The starting design was a nanobody directed at a NIPSNAP domain-containing protein from Ketogulonicigenium vulgare. It sat with CDR3 along a target strand and reached toward the neighbouring helices, while CDR2 rested beside a target loop.

Target sequence: MILEITSYTPHDGMAEAVLAHRKRGCDVRAAMGLPRGDVYLLVDGTGPVVRWLCQYPDRAAFDADMAARALSPDFAVQREEMGKLIAGFSREVFTKE

Starting nanobody: QVQLQESGGGLVQAGGSLRLSCAVSGSISSLNSVDWYRQAPGKQRELVASLYSGGRTNYADSVKGRFTITRDNAKNTVYLQMNSLKPEDTAVYYCHARRFNLDSPDGTEHYWGQGTQVTVSS

The two are predicted to dock like this:
């Protein structure tokens, strides 16, 4: 099992826009036949306030998902729009022990 | 890929001004932010200012109202104008840039310059 976490730091006043935009990104994924993943807001603690989490059965499934995203014109639009709303971005990939 | 080269550091008296330059090799428009950090002897590196691709800026509280970050797209260069300099501003200043790769396993790419020394004498 692979867990992908992406973390989004909104510009001041943009948290709602980032959240809504990331949820629309889940719709784009579903239309591509990819897993939607889940969007979370940070309610306690510090760090990026919007996060998206997605699980994959193995590394090959994750790599195939990454390749599909890279070729999608619809997802390219999503990425460009998100880039304007955020002050920071990170990706972390975990294996389940 | 992207390389950053700082210039404009030096020795200046307290209350004086300096302008640092960060020359960007490659396209500056491909970067999500260009930032200035500084590191004083015995201290951790700290963020001073950020300029985002959409034009938004951010400043550390210690420099607000004294420092201004700007860019010249034609020259592929980012500037840090430092006014009303204090001895506490003495540090090595680093240019830094970020690219948000939302479609790459690496996520955010980070690029660093080699630094330029700023010394503020009392």
């Amino acid at each position: 099992m692979i867990l992908e976490i992406t973390s989004y730091t909104p510009h001041d006043g943009m948290a709602e826009a980032v959240l809504a935009h990331r949820k629309r990104g889940c719709d784009v994924r579903a239309a591509m036949g990819l897993p939607r993943g889940d969007v979370y807001l940070l309610v306690d603690g510090t760090g990026p306030v919007v996060r998206w989490l997605c699980q994959y059965p193995d590394r090959a499934a994750f790599d195939a998902d990454m390749a599909a995203r890279a070729l999608s014109p619809d997802f390219a639009v999503q990425r460009e729009e998100m880039g304007k709303l955020i002050a920071g971005f990170s990706r972390e990939v975990f294996t389940k022990e | 890929q992207v390389q950053l080269q700082e210039s404009g550091g030096g020795l200046v008296q307290a209350g004086g001004s300096l302008r640092l330059s960060c020359a960007v090799s490659g396209s500056i428009s491909s970067l999500n932010s260009v930032d200035w950090y500084r590191q004083a002897p015995g201290k951790q590196r700290e963020l001073v200012a950020s300029l985002y691709s959409g034009g938004r800026t951010n400043y550390a509280d210690s420099v607000k109202g004294r420092f201004t970050i700007t860019r010249d797209n034609a020259k592929n260069t980012v500037y840090l104008q430092m006014n009303s300099l204090k001895p506490e501003d003495t540090a090595v200043y680093y240019c830094h840039a970020r690219r948000f790769n939302l479609d790459s396993p690496d996520g955010t790419e980070h690029y660093w310059g080699q630094g330029t020394q700023v010394t503020v004498s009392s």

Residues are numbered sequentially along each chain, without an antibody numbering scheme. Every structure and binding outcome here was computed, and none was measured. Each variant was compared with the parent sequence, the best design up to that point, and all mutations were in the nanobody.

## Variant 1: position 52

Threonine was put in place of Tyr52, a CDR2 residue that lay against target His11 and Ala87. The variant ranked far worse. No reliable bound structure emerged, suggesting that a short side chain could not replace the ring as an anchor.

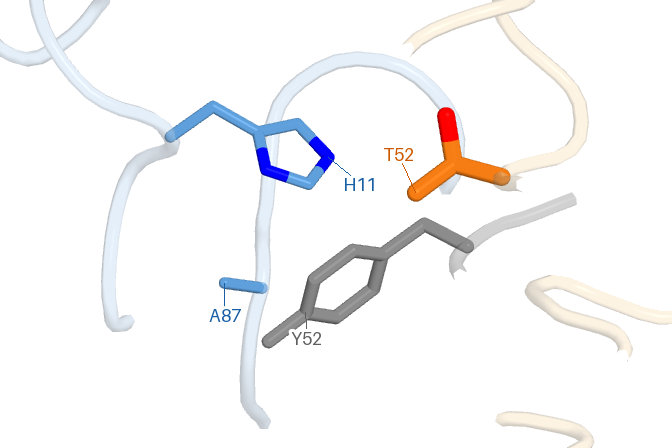
Threonine in place of Tyr52 near His11 and Ala87, with the old side chain gray, the new one orange and target residues blue. Dashes in these pictures mark polar contacts in a single prediction; the description keeps to bonds found in a majority of the models.

## Variant 2: positions 102 and 105

In CDR3, phenylalanine replaced Leu102, which touched target Arg79, Met82 and Phe89, and isoleucine replaced Pro105, which grazed target Met66 and Arg91. The pair was predicted to bind better and became the parent sequence. Phe102 added target Ile86 to its contacts, and Ile105 reached target Phe62. Fuller hydrophobic packing probably helped, though neither mutation was tested alone.

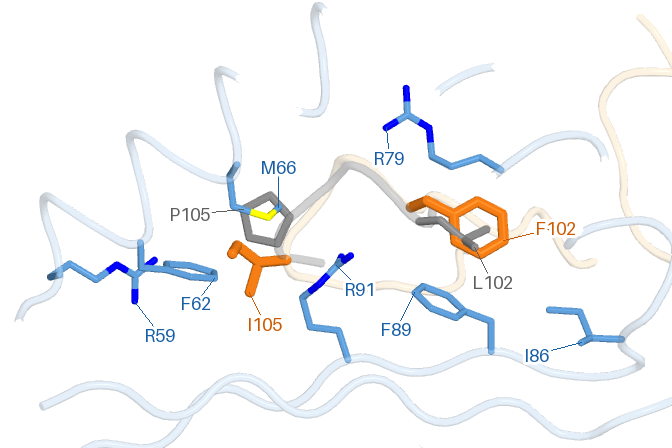
Phenylalanine at 102 and isoleucine at 105, with target Phe62, Arg79, Ile86 and Phe89.

## Variant 3: position 54

Proline stood in place of Gly54, a CDR2 residue with no stable target contact. The ranking was essentially unchanged, and the mutation was not kept. Proline made no lasting contact either, and the loop apparently tolerated its rigidity.

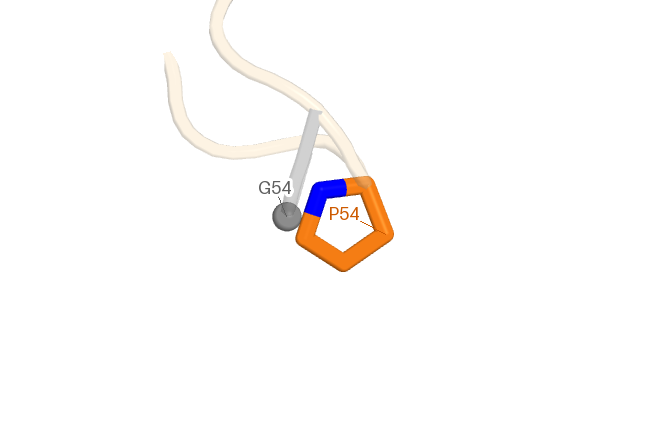
Proline in place of Gly54, with no target residue near enough to draw.

## Variant 4: positions 52, 98 and 105

Phenylalanine replaced Tyr52 beside target His11 and Ala87, threonine replaced Arg98, which hydrogen-bonded to the target's Ala87 backbone, and valine replaced Ile105 against target Phe62. The predicted effect was neutral, so the parent sequence stayed. Phe52 and Val105 preserved their predecessors' contacts, while Thr98 lost the bond. At 52, the ring seemed to matter more than the hydroxyl.

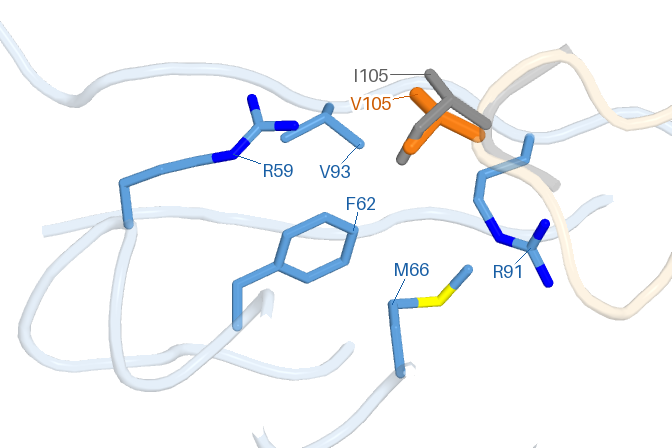
Valine in place of Ile105, with target Arg59, Phe62 and Met66.

## Variant 5: positions 56 and 103

This variant had tyrosine in place of Arg56, which leaned on target His11, and tryptophan in place of Asp103, which touched target Ala70 and formed a salt bridge with target Arg79. It was expected to be a weaker binder. Both rings reached additional target residues, Met14 for Tyr56 and Arg69 and Ala76 for Trp103, but that perhaps could not repay the lost charge pair.

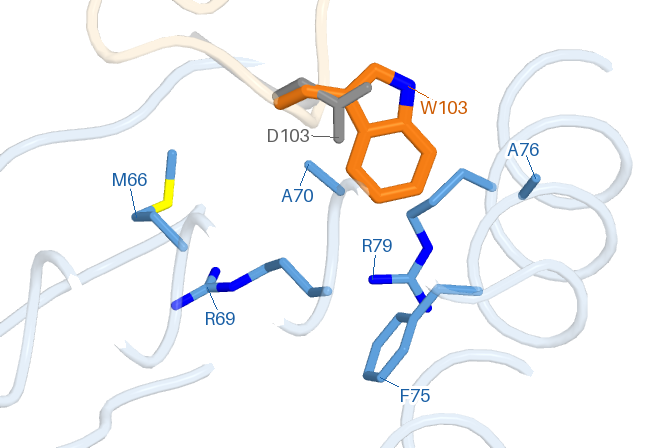
Tryptophan in place of Asp103, with target Arg69, Ala70, Ala76 and Arg79.

## Variant 6: positions 102 and 103

Leucine returned in place of Phe102, which nestled among target Arg79, Met82, Ile86 and Phe89, and glycine replaced the salt-bridging Asp103. The combination ranked worse. Leu102 fell short of target Ile86 and Gly103 could not pair with target Arg79, so either loss could have contributed.

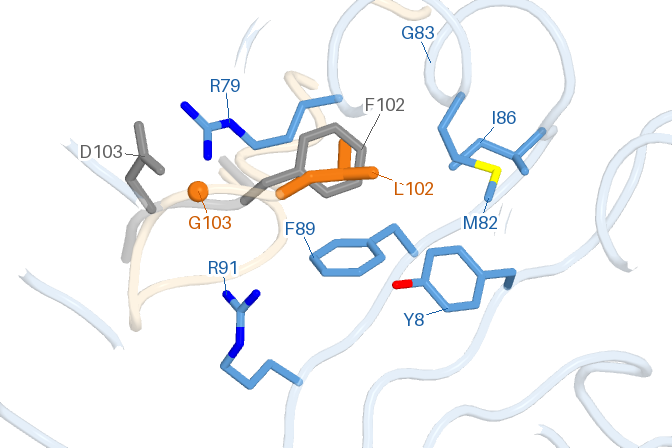
Leucine at 102 and glycine at 103, with target Arg79, Met82, Ile86 and Phe89.

## Variant 7: positions 52, 56 and 103

Asparagine replaced Tyr52 and alanine replaced Arg56, both neighbours of target His11, while glutamine replaced Asp103, the partner of target Arg79. The predicted effect was strongly negative. Asn52 hydrogen-bonded to target His11 but lost Ala87, and Ala56 lost contact. Gln103 bonded to target Arg79 and the Met66 backbone. These neutral bonds seemed poor substitutes for ring packing and a salt bridge.

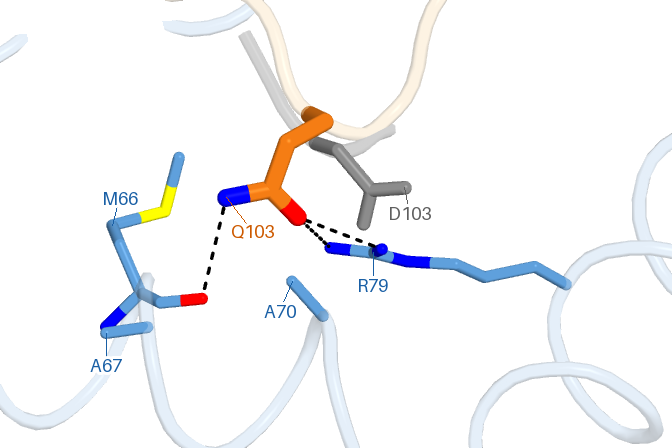
Glutamine in place of Asp103, with target Met66, Ala70 and Arg79.

## Variant 8: positions 102 and 107

Leucine in place of the well-packed Phe102 came with aspartate in place of Gly107, which brushed target Phe89 and Arg91. This variant was predicted to bind much worse. Leu102 lost target Met82 and Ile86, and Asp107 pressed on target Ser90 and Arg91 without forming a salt bridge. A side chain at 107 may have crowded the strand.

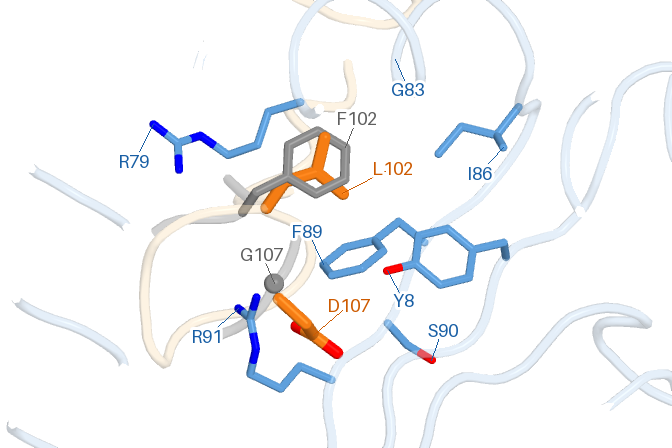
Leucine at 102 and aspartate at 107, with target Phe89, Ser90 and Arg91.

## Variant 9: positions 52, 102 and 103

Serine replaced Tyr52 at target His11, asparagine replaced Phe102 at target Met82 and Phe89, and serine replaced Asp103 at target Arg79. A much weaker binder was predicted. Both serines only skimmed the target. Asn102 hydrogen-bonded to target Arg69 and Arg91 but left Met82, Ile86 and Phe89, hydrophobic residues that an amide probably suited poorly.

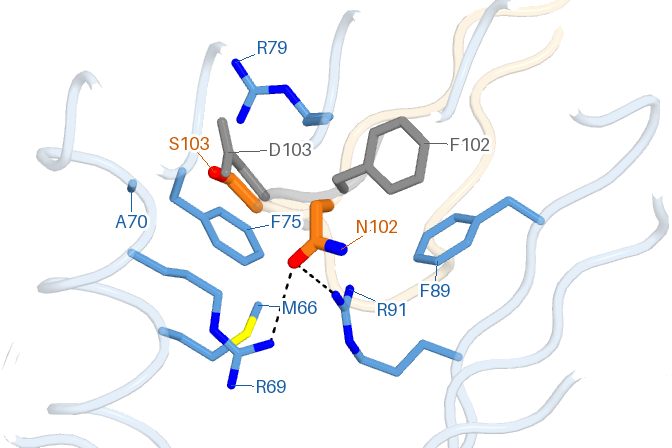
Asparagine at 102 and serine at 103, with target Arg69, Phe75, Arg79 and Arg91.

## Variant 10: position 52

Histidine was tried in place of Tyr52, against target His11 and Ala87. It ranked worse. His52 touched the same two residues, so contacts alone did not explain the drop, although its smaller, more polar ring may have packed less well.

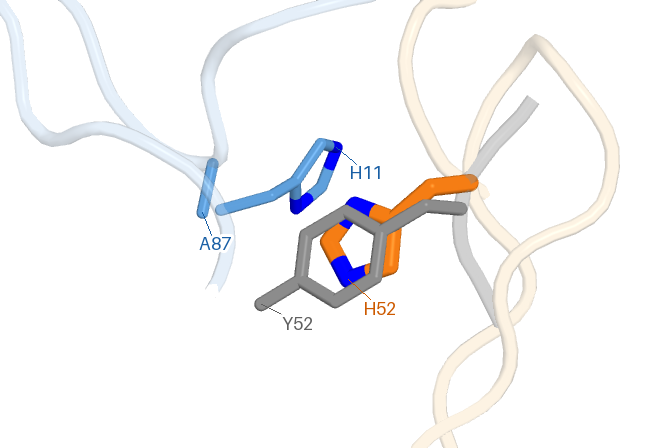
Histidine in place of Tyr52, with target His11 and Ala87.

## Variant 11: positions 54, 104 and 106

Proline replaced Gly54 and glutamate replaced Asp106, neither of which held a steady contact, and isoleucine replaced Ser104, which shared a backbone hydrogen bond with target Arg91. The predicted effect was positive, and all three entered the parent sequence. Ile104 kept its bond, while Ile105 and Glu106 gained backbone bonds with target Arg91. Phe102 gained one with target Arg79 but lost Met82 and Ile86. CDR3 may have settled better against the strand, though no single mutation could be credited.

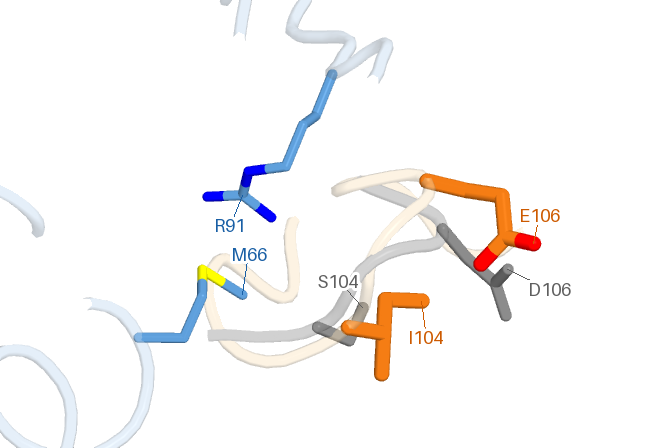
Isoleucine at 104 and glutamate at 106, with target Met66 and Arg91.

## Variant 12: positions 56 and 108

Threonine stood in place of Arg56, beside target His11, and leucine in place of Thr108, which hydrogen-bonded to the target's Phe89 backbone. The variant ranked far worse. Thr56 lost contact and Leu108, lacking a hydroxyl, scarcely met the strand. Both loops had probably lost some grip.

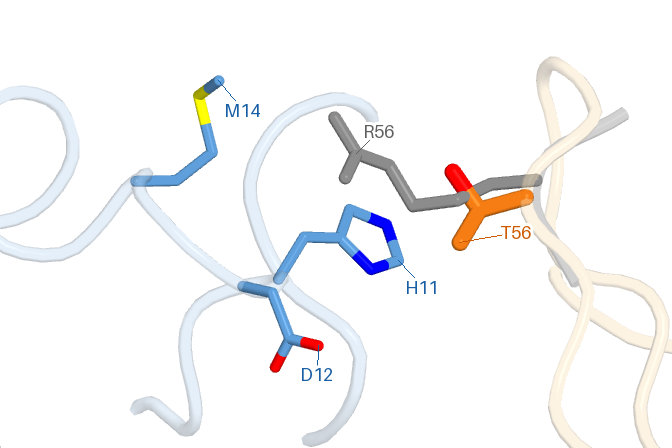
Threonine in place of Arg56, with target His11, Asp12 and Met14.

## Variant 13: positions 102, 105 and 107

Leucine replaced Phe102 at target Arg79 and Phe89, tyrosine replaced Ile105 at target Phe62, and aspartate replaced Gly107, close to target Arg91. Binding was predicted to be far worse, and no dependable complex was obtained. The mutations at 102 and 107 had already fared badly together, so the tyrosine's role remained unclear.

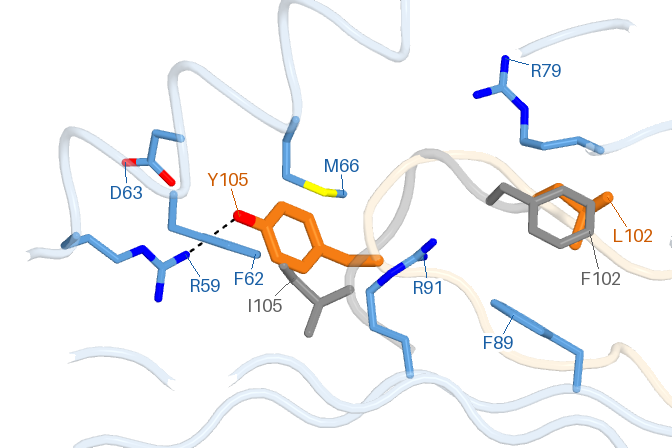
Tyrosine at 105 and leucine at 102, with target Phe62, Met66, Arg79 and Phe89.

## Variant 14: position 109

Serine was put in place of Glu109, a CDR3 residue without a persistent target contact. The variant ranked better and became the parent sequence. Ser109 also stayed clear of the target, so the benefit was presumably indirect. Pro54 now met target Lys84 and Asn101 regained a backbone bond with target Arg91, while Phe102 and Glu106 each lost the bond gained in variant 11.

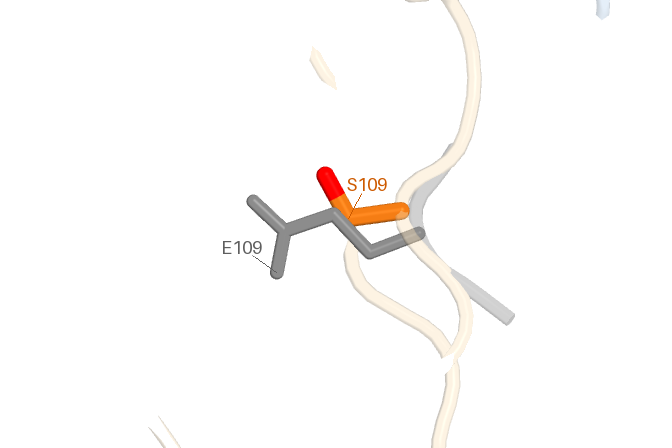
Serine in place of Glu109, with no target residue within drawing range.

## Variant 15: position 98

Glycine replaced Arg98, the hydrogen-bond partner of the target's Ala87 backbone. The predicted effect was negative. The bond vanished and nearby contacts shifted. Threonine had lost the same bond in variant 4 without a net cost, so glycine's flexibility may also have mattered, perhaps by loosening the base of CDR3.

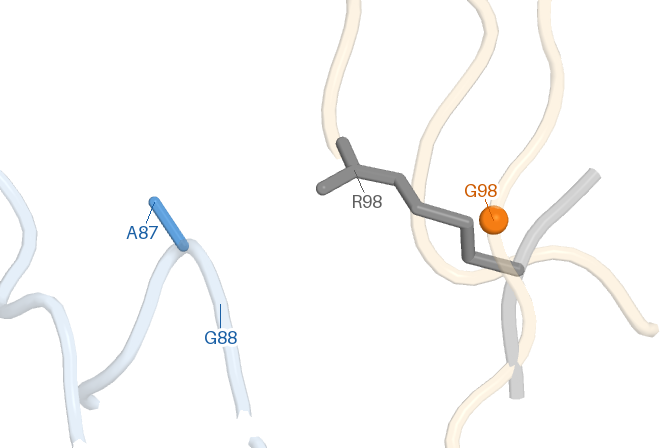
Glycine in place of Arg98, with target Ala87 and Gly88.

## Variant 16: positions 101, 102 and 105

Phenylalanine replaced Asn101, backbone-bonded to target Arg91. Valine replaced Phe102, by then surrounded by target Tyr8, Arg79, Met82, Gly83, Ile86 and Phe89, and tryptophan replaced Ile105 at target Phe62. This was expected to be a weaker binder. Phe101 took over part of the pocket, Val102 lost contact and Trp105 lay on target Arg59. The loop had apparently shifted, costing Asp103 its salt bridge.

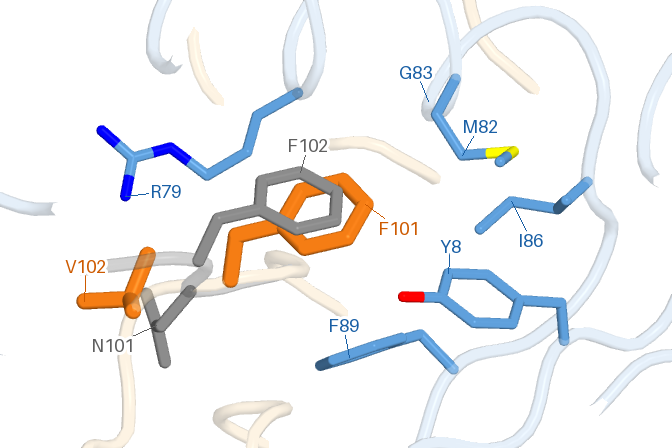
Valine at 102 and phenylalanine at 101 near target Arg79, Met82 and Phe89, with the old binder overlaid on the new pose.

## Variant 17: positions 53, 106 and 108

Lysine replaced Ser53, which grazed target Gly83 and Lys84, aspartate replaced Glu106, which grazed target Arg91, and methionine replaced Thr108, bonded to the target's Phe89 backbone. The set ranked worse. Lys53 formed a salt bridge with target Glu80, but Asp106 lost contact and Met108 lost the hydrogen bond, which may have outweighed it.

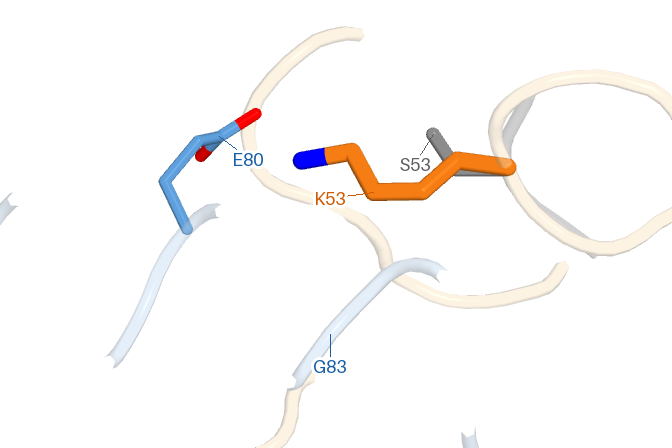
Lysine in place of Ser53, with target Glu80 and Gly83.

## Variant 18: positions 56, 103 and 104

Serine replaced Arg56 at target His11, glutamate replaced Asp103 at target Arg79, and glutamine replaced Ile104, backbone-bonded to target Arg91. The variant was predicted to bind worse. Glu103 kept the salt bridge and Gln104 the backbone bond, whereas Ser56 hardly reached the target. That lost packing was a plausible but unproven cause.

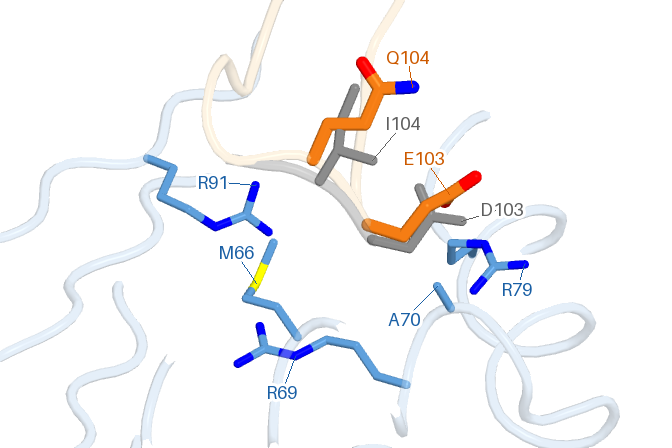
Glutamate at 103 and glutamine at 104, with target Ala70, Arg79 and Arg91.

## What the predictions favored

The best design was variant 14, which ranked far better than the start and had a confidently modelled interface. It carried Pro54, Phe102, Ile104, Ile105, Glu106 and Ser109.

Final nanobody: QVQLQESGGGLVQAGGSLRLSCAVSGSISSLNSVDWYRQAPGKQRELVASLYSPGRTNYADSVKGRFTITRDNAKNTVYLQMNSLKPEDTAVYYCHARRFNFDIIEGTSHYWGQGTQVTVSS

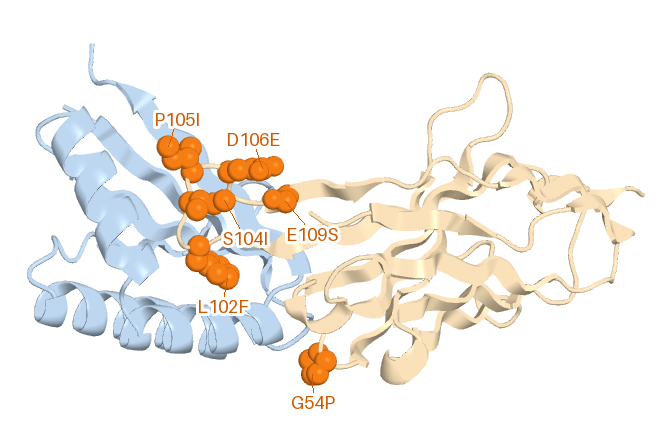
The final complex, with the target pale blue, the binder pale orange and side chains that differ from the start as orange spheres.

In CDR3, the predictions favored phenylalanine at 102, in the pocket around target Met82, Ile86 and Phe89, and aspartate at 103, facing target Arg79. They also favored an aliphatic side chain at 105, against target Phe62, and serine over glutamate at 109. The target strand was held by Phe100 packing, backbone bonds from positions 101, 102 and 104 to its Arg91, and bonds from Arg98 and Thr108 to its backbone. In CDR2, tyrosine or phenylalanine at 52 suited target His11 and Ala87, with Arg56 alongside.

The clearest things to avoid, from single mutations, were threonine or histidine at 52 and glycine at 98. The predictions also disfavored smaller residues at 102, aspartate at 107 and replacing Arg56, Asp103 or Thr108, although these were seen only in combinations. New contacts seldom appeared to compensate for giving up the aromatic packing, the salt bridge or the bonds along the strand.